User: Which surface does this nanobody cover on its target, a DUF5615 domain-containing protein from Anaerolineales?

Target: MNFLIDANLPRRLTRIFQERGHHAVHTLDLPAGNATADSVLLDYSEQNNCVITTKDSDFSTSFWLQNRPDKLLLISTGNIRNADLETLLVANFDQLISALDENRFVELTREHVIVHA

Starting nanobody: DVQLVESGGGLVQPGGSLRLSCAASGRTSGILLMGWFRQAPGKEREFVVAITRRGTTYDAVSLEGRFTISRDNAKNTVYLQINSLRPEDTAVYYCASSPYVVIGNPGRPEFYDYWGQGTLVTVSS

A model of the two together, with the target as the first chain:
């Protein structure tokens, strides 16, 4: 599965996906880096069949109103240390992948994995 | 907005069977999970069973498979088949729906946004 990790998440998250047999790129690795517009991220995700992975709820609004992106992983943990986020992602990794394989919009909270669509 | 209307309740003998229906109307394209809860007099609402749009089911373990849910997506309707009815199954049965599924916790009432009015099932000899 292909992942696009938004700039509001640590670049190091790409390693978690890569070590587990998935492709991942961070927004900082794109030509415009941190200045990459949301519309460019959406276009990239469609061209490359990526799951957009982000803390930004604006992508959930785009999902419902514009049917974009095709697949979304929303991280809604609030303020969290990077190490704790990595631990949370690892602990829920198989559930998240399974949910994203069959569904388009999955959310990770501190306590739950939630399927929205 | 989603409206849920239950039907099929009534008086049945112990050991009998009953089929409940729940028809959804309104913004039904947003319904991911539909399920059944029940509430006996003086007790808290209890999860019975739920089904996703794709047909994945979640059952309350305590009911030992006597309750079967099915879903007709074309009619936006779910059905609850209740077999081997017992007096303790006497309750008001509520249909509920949610636009999402909480993995591992699909039976919590707080995760359902819309509720029907309920249909009474009475089991007596």
């Amino acid at each position: 599965m292909n992942f696009l990790i938004d700039a509001n998440l640590p670049r190091r998250l790409t390693r978690i996906f890569q070590e587990r047999g998935h492709h991942a790129v961070h927004t900082l690795d794109l030509p415009a880096g941190n200045a990459t517009a949301d519309s460019v991220l959406l276009d990239y995700s469609e061209q490359n069949n990526c799951v957009i992975t982000t803390k930004d709820s604006d992508f959930s609004t785009s999902f419902w109103l514009q049917n974009r992106p095709d697949k979304l992983l929303l991280i809604s943990t609030g303020n969290i240390r990077n190490a704790d986020l990595e631990t949370l992602l690892v602990a829920n990794f198989d559930q998240l992948i399974s949910a994203l394989d069959e569904n388009r919009f999955v959310e990770l909270t501190r306590e739950h994995v939630i399927v929205h669509a | 907005d989603v409206q849920l209307v239950e039907s099929g309740g009534g008086l049945v003998q112990p050991g009998g069977s009953l089929r409940l229906s729940c028809a959804a109307s309104g913004r039904t394209s947003g319904i991911l999970l539909m399920g059944w809860f029940r509430q006996a007099p003086g007790k808290e609402r209890e999860f019975v069973v739920a089904i996703t749009r794709r047909g994945t089911t979640y059952d309350a373990v305590s009911l030992e498979g006597r309750f079967t849910i099915s879903r007709d997506n074309a009619k936006n309707t779910v059905y609850l088949q209740i077999n081997s009815l017992r007096p303790e199954d006497t309750a008001v049965y509520y249909c509920a729906s949610s636009p999402y599924v909480v993995i591992g916790n699909p039976g919590r009432p707080e995760f359902y946004d819309y509720w029907g009015q309920g249909t009474l099932v009475t089991v007596s000899s």

Reply: It covers the target's final strand, His112 to Ala117, and nearby helix residues Gln95 and Glu102. The binder's CDR3 runs along that strand, with Leu32 from CDR1 and Arg54 from CDR2 also making contact (numbering is sequential along each chain). All structures and binding effects here are computed and would need testing at the bench.

User: What happens with binder Ile103 to Glu?

Reply: Predicted binding is far weaker. Ile103 rests against target Gln95, Val113 and Val115 and shares a backbone hydrogen bond with Val113. The variant cannot be placed reliably, probably because a charge is costly beside two valines.

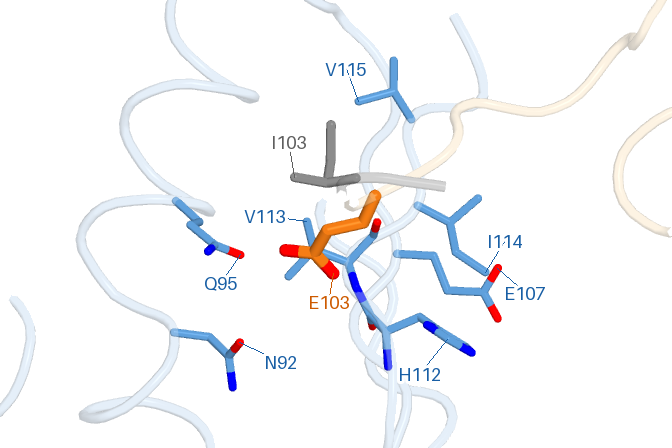
Ile103 to Glu, overlaid on the parent pose near target Gln95, Val113 and Val115, with the old side chain gray, the new one orange and target residues blue. Throughout, dashed lines are the polar contacts of just the one model drawn; the text goes by what most predictions agree on, which may be fewer bonds.

User: And binder Val101 to Thr?

Reply: It underperforms badly in silico. Val101 makes a backbone hydrogen bond with target Val115, whereas the variant has no dependable pose. Threonine has a similar shape and could keep that bond, so the contacts leave this unexplained.

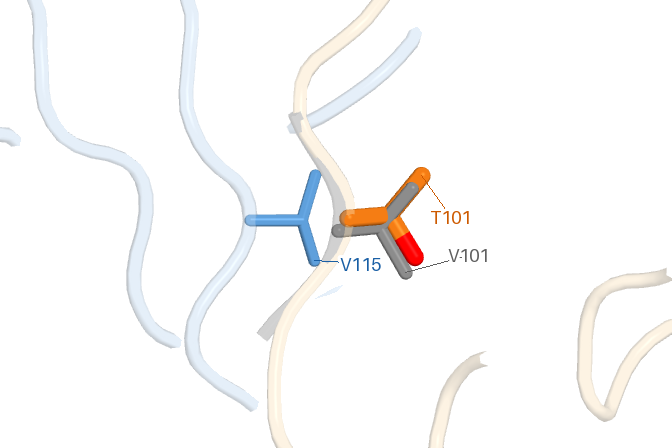
Val101 to Thr beside target Val115.

User: What about binder Tyr100 to Met?

Reply: The calculation strongly disfavors it. Tyr100 lies against target Ile114 and His116, and with methionine the binding mode becomes uncertain. A flexible chain may be a poor substitute for a broad, rigid ring.

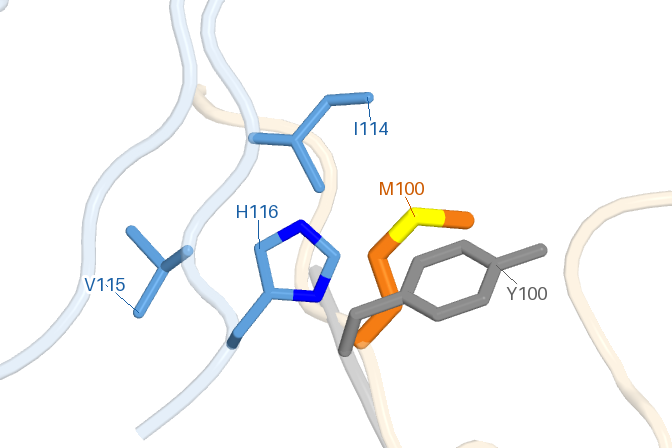
Tyr100 to Met, overlaid on the parent pose near target Ile114 and His116.

User: How does binder Ile103 to Pro fare?

Reply: It is computed to be highly unfavorable, with no reliable placement. Proline lacks a backbone NH and restricts the chain's shape, which likely disrupts the pairing with target Val113 as well as isoleucine's nonpolar contacts.

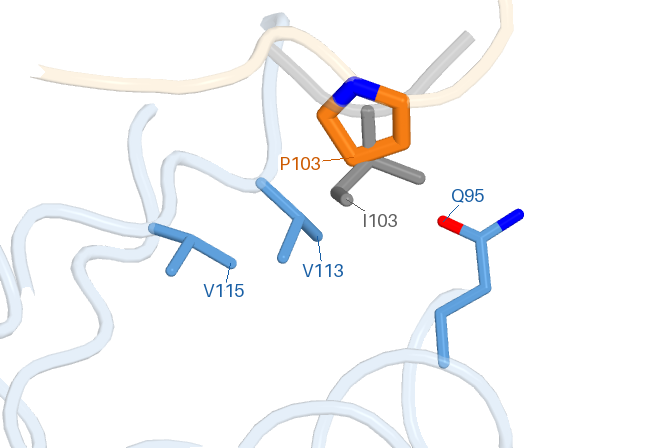
Ile103 to Pro, overlaid on the parent pose near target Gln95, Val113 and Val115.

User: And binder Tyr100 to Asn?

Reply: Predicted binding is much weaker, and the pose is unresolved. Asparagine is small and polar, and like methionine it lacks the ring that seems to suit target Ile114 and His116.

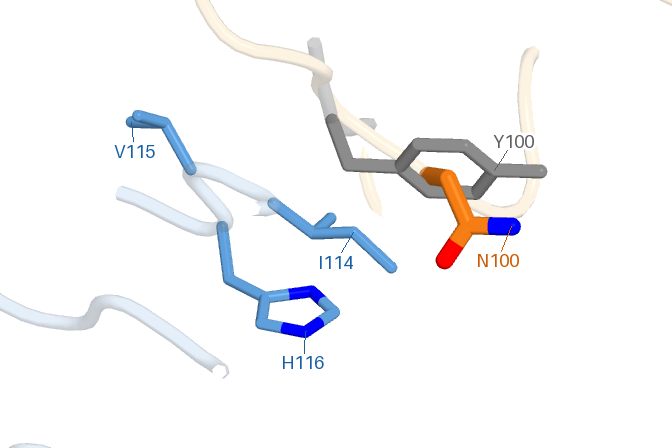
Tyr100 to Asn near target Ile114, Val115 and His116.

User: What does binder Leu32 to Val do?

Reply: This variant underperforms in silico. Leucine nestles against target Val115 and His116, while valine only grazes His116. It is still hydrophobic, but apparently too short.

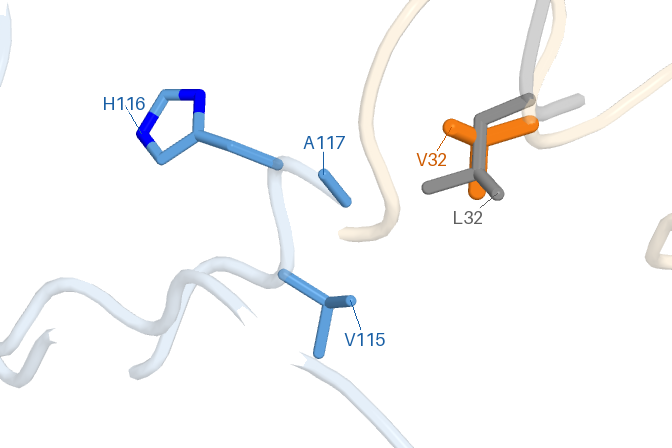
Leu32 to Val near target Val115, His116 and Ala117.

User: How about binder Pro106 to Gly?

Reply: The calculation favors it, and the variant becomes the parent sequence. Neither residue at this CDR3 position touches the target consistently, so contacts do not explain the gain. Glycine's flexibility might let the loop settle more comfortably.

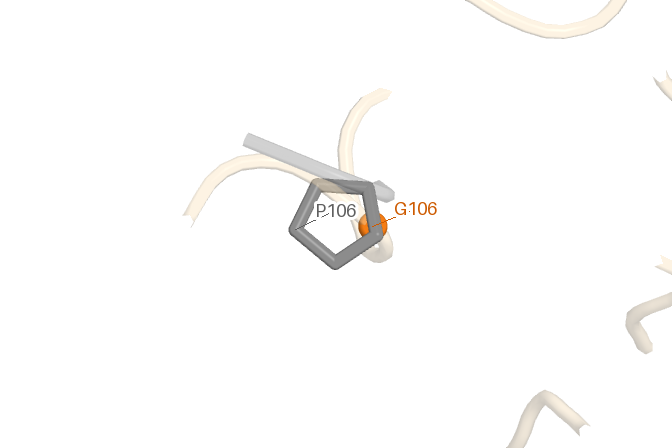
Pro106 to Gly, with no target residue close enough to draw.

User: And binder Arg54 to His?

Reply: Predicted binding is essentially unchanged, so the parent sequence stays. Arginine forms a salt bridge with target Glu102 and a hydrogen bond to its backbone, while histidine merely brushes target Glu102 and Asn103. Those polar bonds may add little, perhaps because water competes for them.

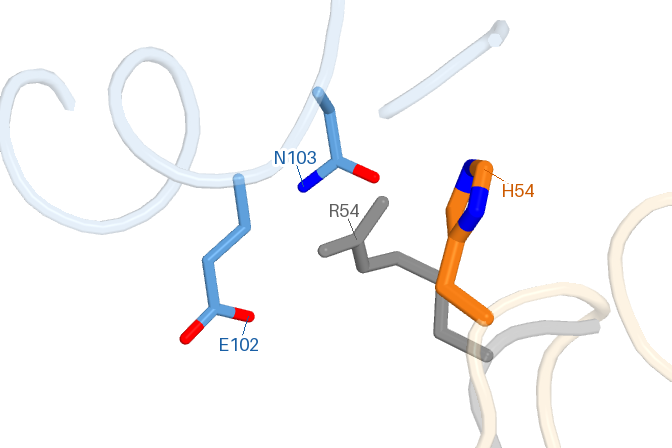
Arg54 to His beside target Glu102 and Asn103.

User: What does binder Ile103 to Pro do with Gly106 present?

Reply: It is again strongly disfavored by the calculation. Here isoleucine contacts target Val113 and Val115 and keeps its backbone bond to Val113, while proline leaves the pose uncertain. The nearby glycine does not appear to compensate.

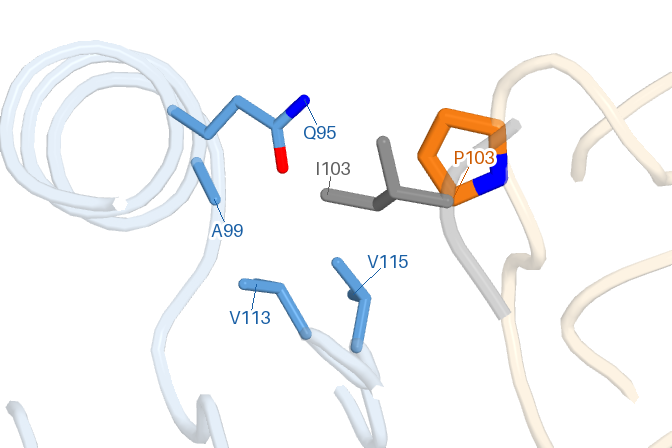
Ile103 to Pro, overlaid on the parent pose near target Val113 and Val115.

User: What about binder Leu32 to Ala?

Reply: Predicted binding is far weaker. Leucine's contacts with target Val115 and His116 vanish, and alanine makes no lasting replacement. Together with the valine result, this suggests that reach matters here.

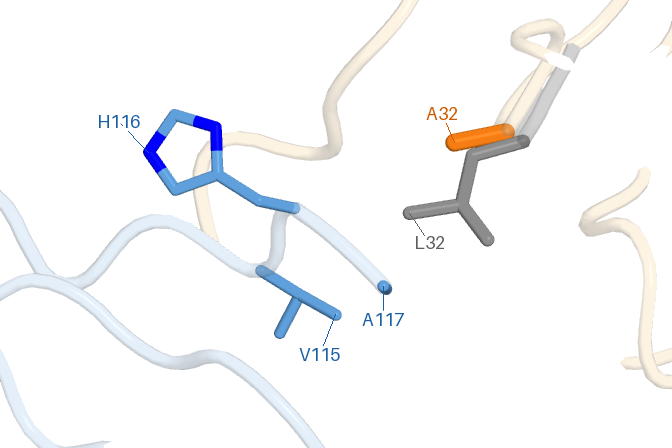
Leu32 to Ala near target Val115, His116 and Ala117.

User: And binder Val102 to Phe?

Reply: The swap is computed to be very unfavorable. In this parent sequence valine sits against target His112 and Ile114, but the variant finds no trustworthy pose. The bulky ring may crowd the paired strands.

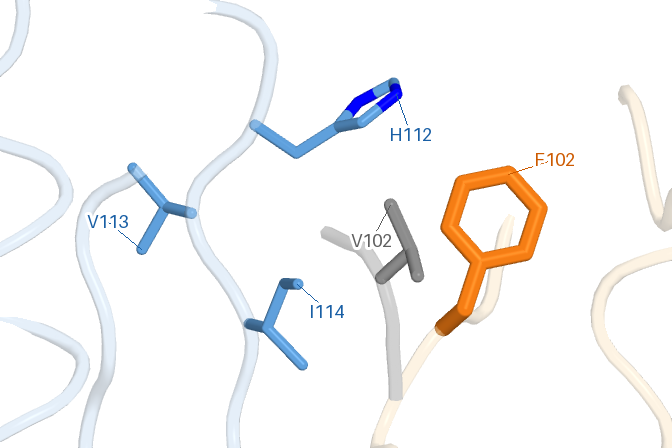
Val102 to Phe, overlaid on the parent pose near target His112 and Ile114.

User: How does binder Phe111 to His compare?

Reply: It underperforms in silico. This CDR3 phenylalanine leans on target His112, whereas histidine holds no persistent contact. A smaller, more polar ring presumably covers that spot less well.

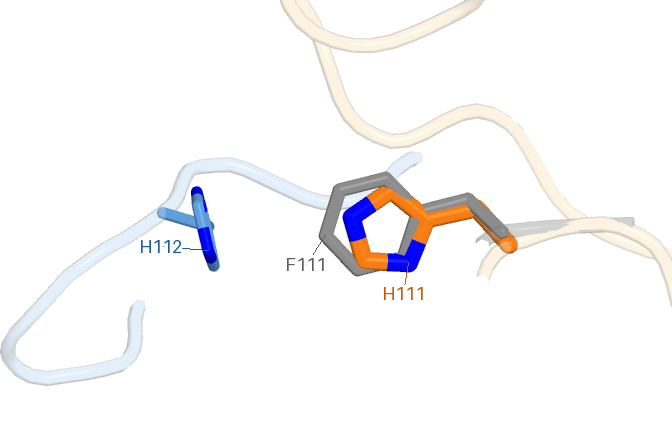
Phe111 to His near target His112.

User: What happens with binder Leu32 to Phe?

Reply: It outperforms in silico and joins Gly106 in the parent sequence. Phenylalanine keeps leucine's contacts with target Val115 and His116 and also reaches Ala117, while binder Val101 now presses against Val115. The larger nonpolar surface plausibly covers the strand's end more fully.

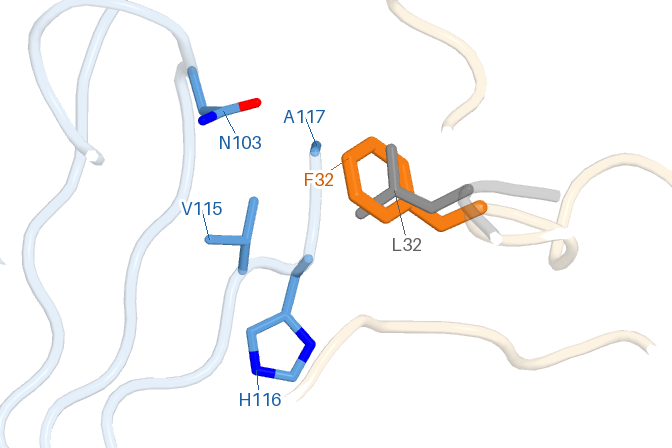
Leu32 to Phe near target Val115, His116 and Ala117.

User: And binder Asn105 to Thr?

Reply: Predicted binding is weaker. Asparagine's light touch on target His112 disappears. Elsewhere, binder Thr56 gains a hydrogen bond to target Glu102, but binder Val101 loses its packing against Val115. A shift in CDR3 may cost more than the new bond returns.

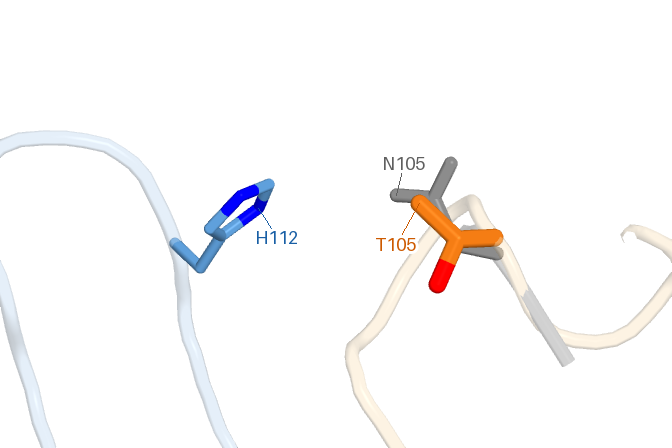
Asn105 to Thr near target His112.

User: What about binder Phe32 to Asn?

Reply: The calculation heavily disfavors it. Asparagine only skims target Val115 and His116 and misses Ala117, and binder Val101 no longer sits snugly on Val115. A short polar side chain seems ill suited to this largely nonpolar patch.

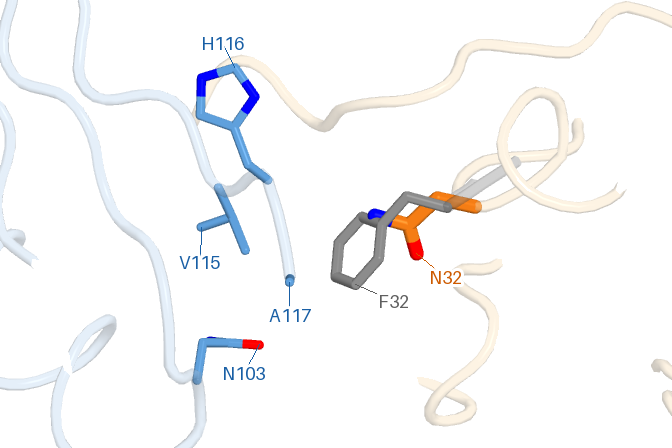
Phe32 to Asn near target Val115, His116 and Ala117.

User: Which design comes out best overall?

Reply: The one carrying Pro106 to Gly and Leu32 to Phe. Its predicted binding is far stronger than the starting nanobody's, though the modelled interface is only moderately certain.

Final nanobody: DVQLVESGGGLVQPGGSLRLSCAASGRTSGIFLMGWFRQAPGKEREFVVAITRRGTTYDAVSLEGRFTISRDNAKNTVYLQINSLRPEDTAVYYCASSPYVVIGNGGRPEFYDYWGQGTLVTVSS

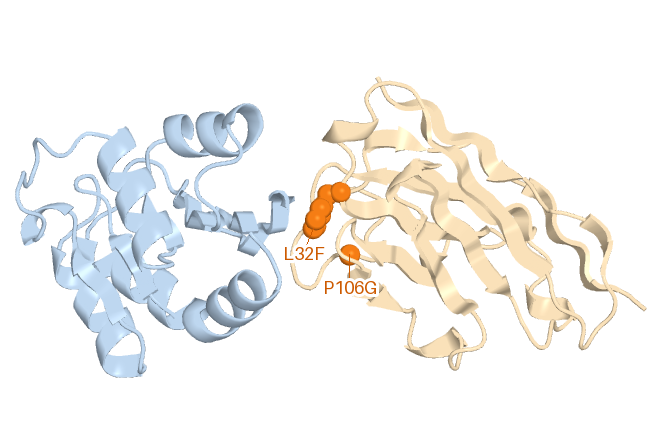
The final complex, with the target pale blue, the binder pale orange and the side chains that differ from the start as orange spheres.

User: So what does this target want from a binder?

Reply: The predictions favor a CDR3 that pairs with the target's final strand, through backbone bonds from binder Val101 to target Val115 and from binder Ile103 to target Val113. Around that pairing they favor nonpolar side chains of suitable size: valines at binder positions 101 and 102, isoleucine at 103, an aromatic Tyr100 over target Ile114 and His116, and a large Phe32 spanning target Val115 to Ala117. Glycine is preferred over proline at binder position 106, and Asn105 and Phe111 are worth keeping, while position 54 tolerates histidine in place of arginine.

The calculations argue against charge or proline at binder position 103, threonine at 101, a bulky ring at 102, losing the ring at 100, and short side chains at 32.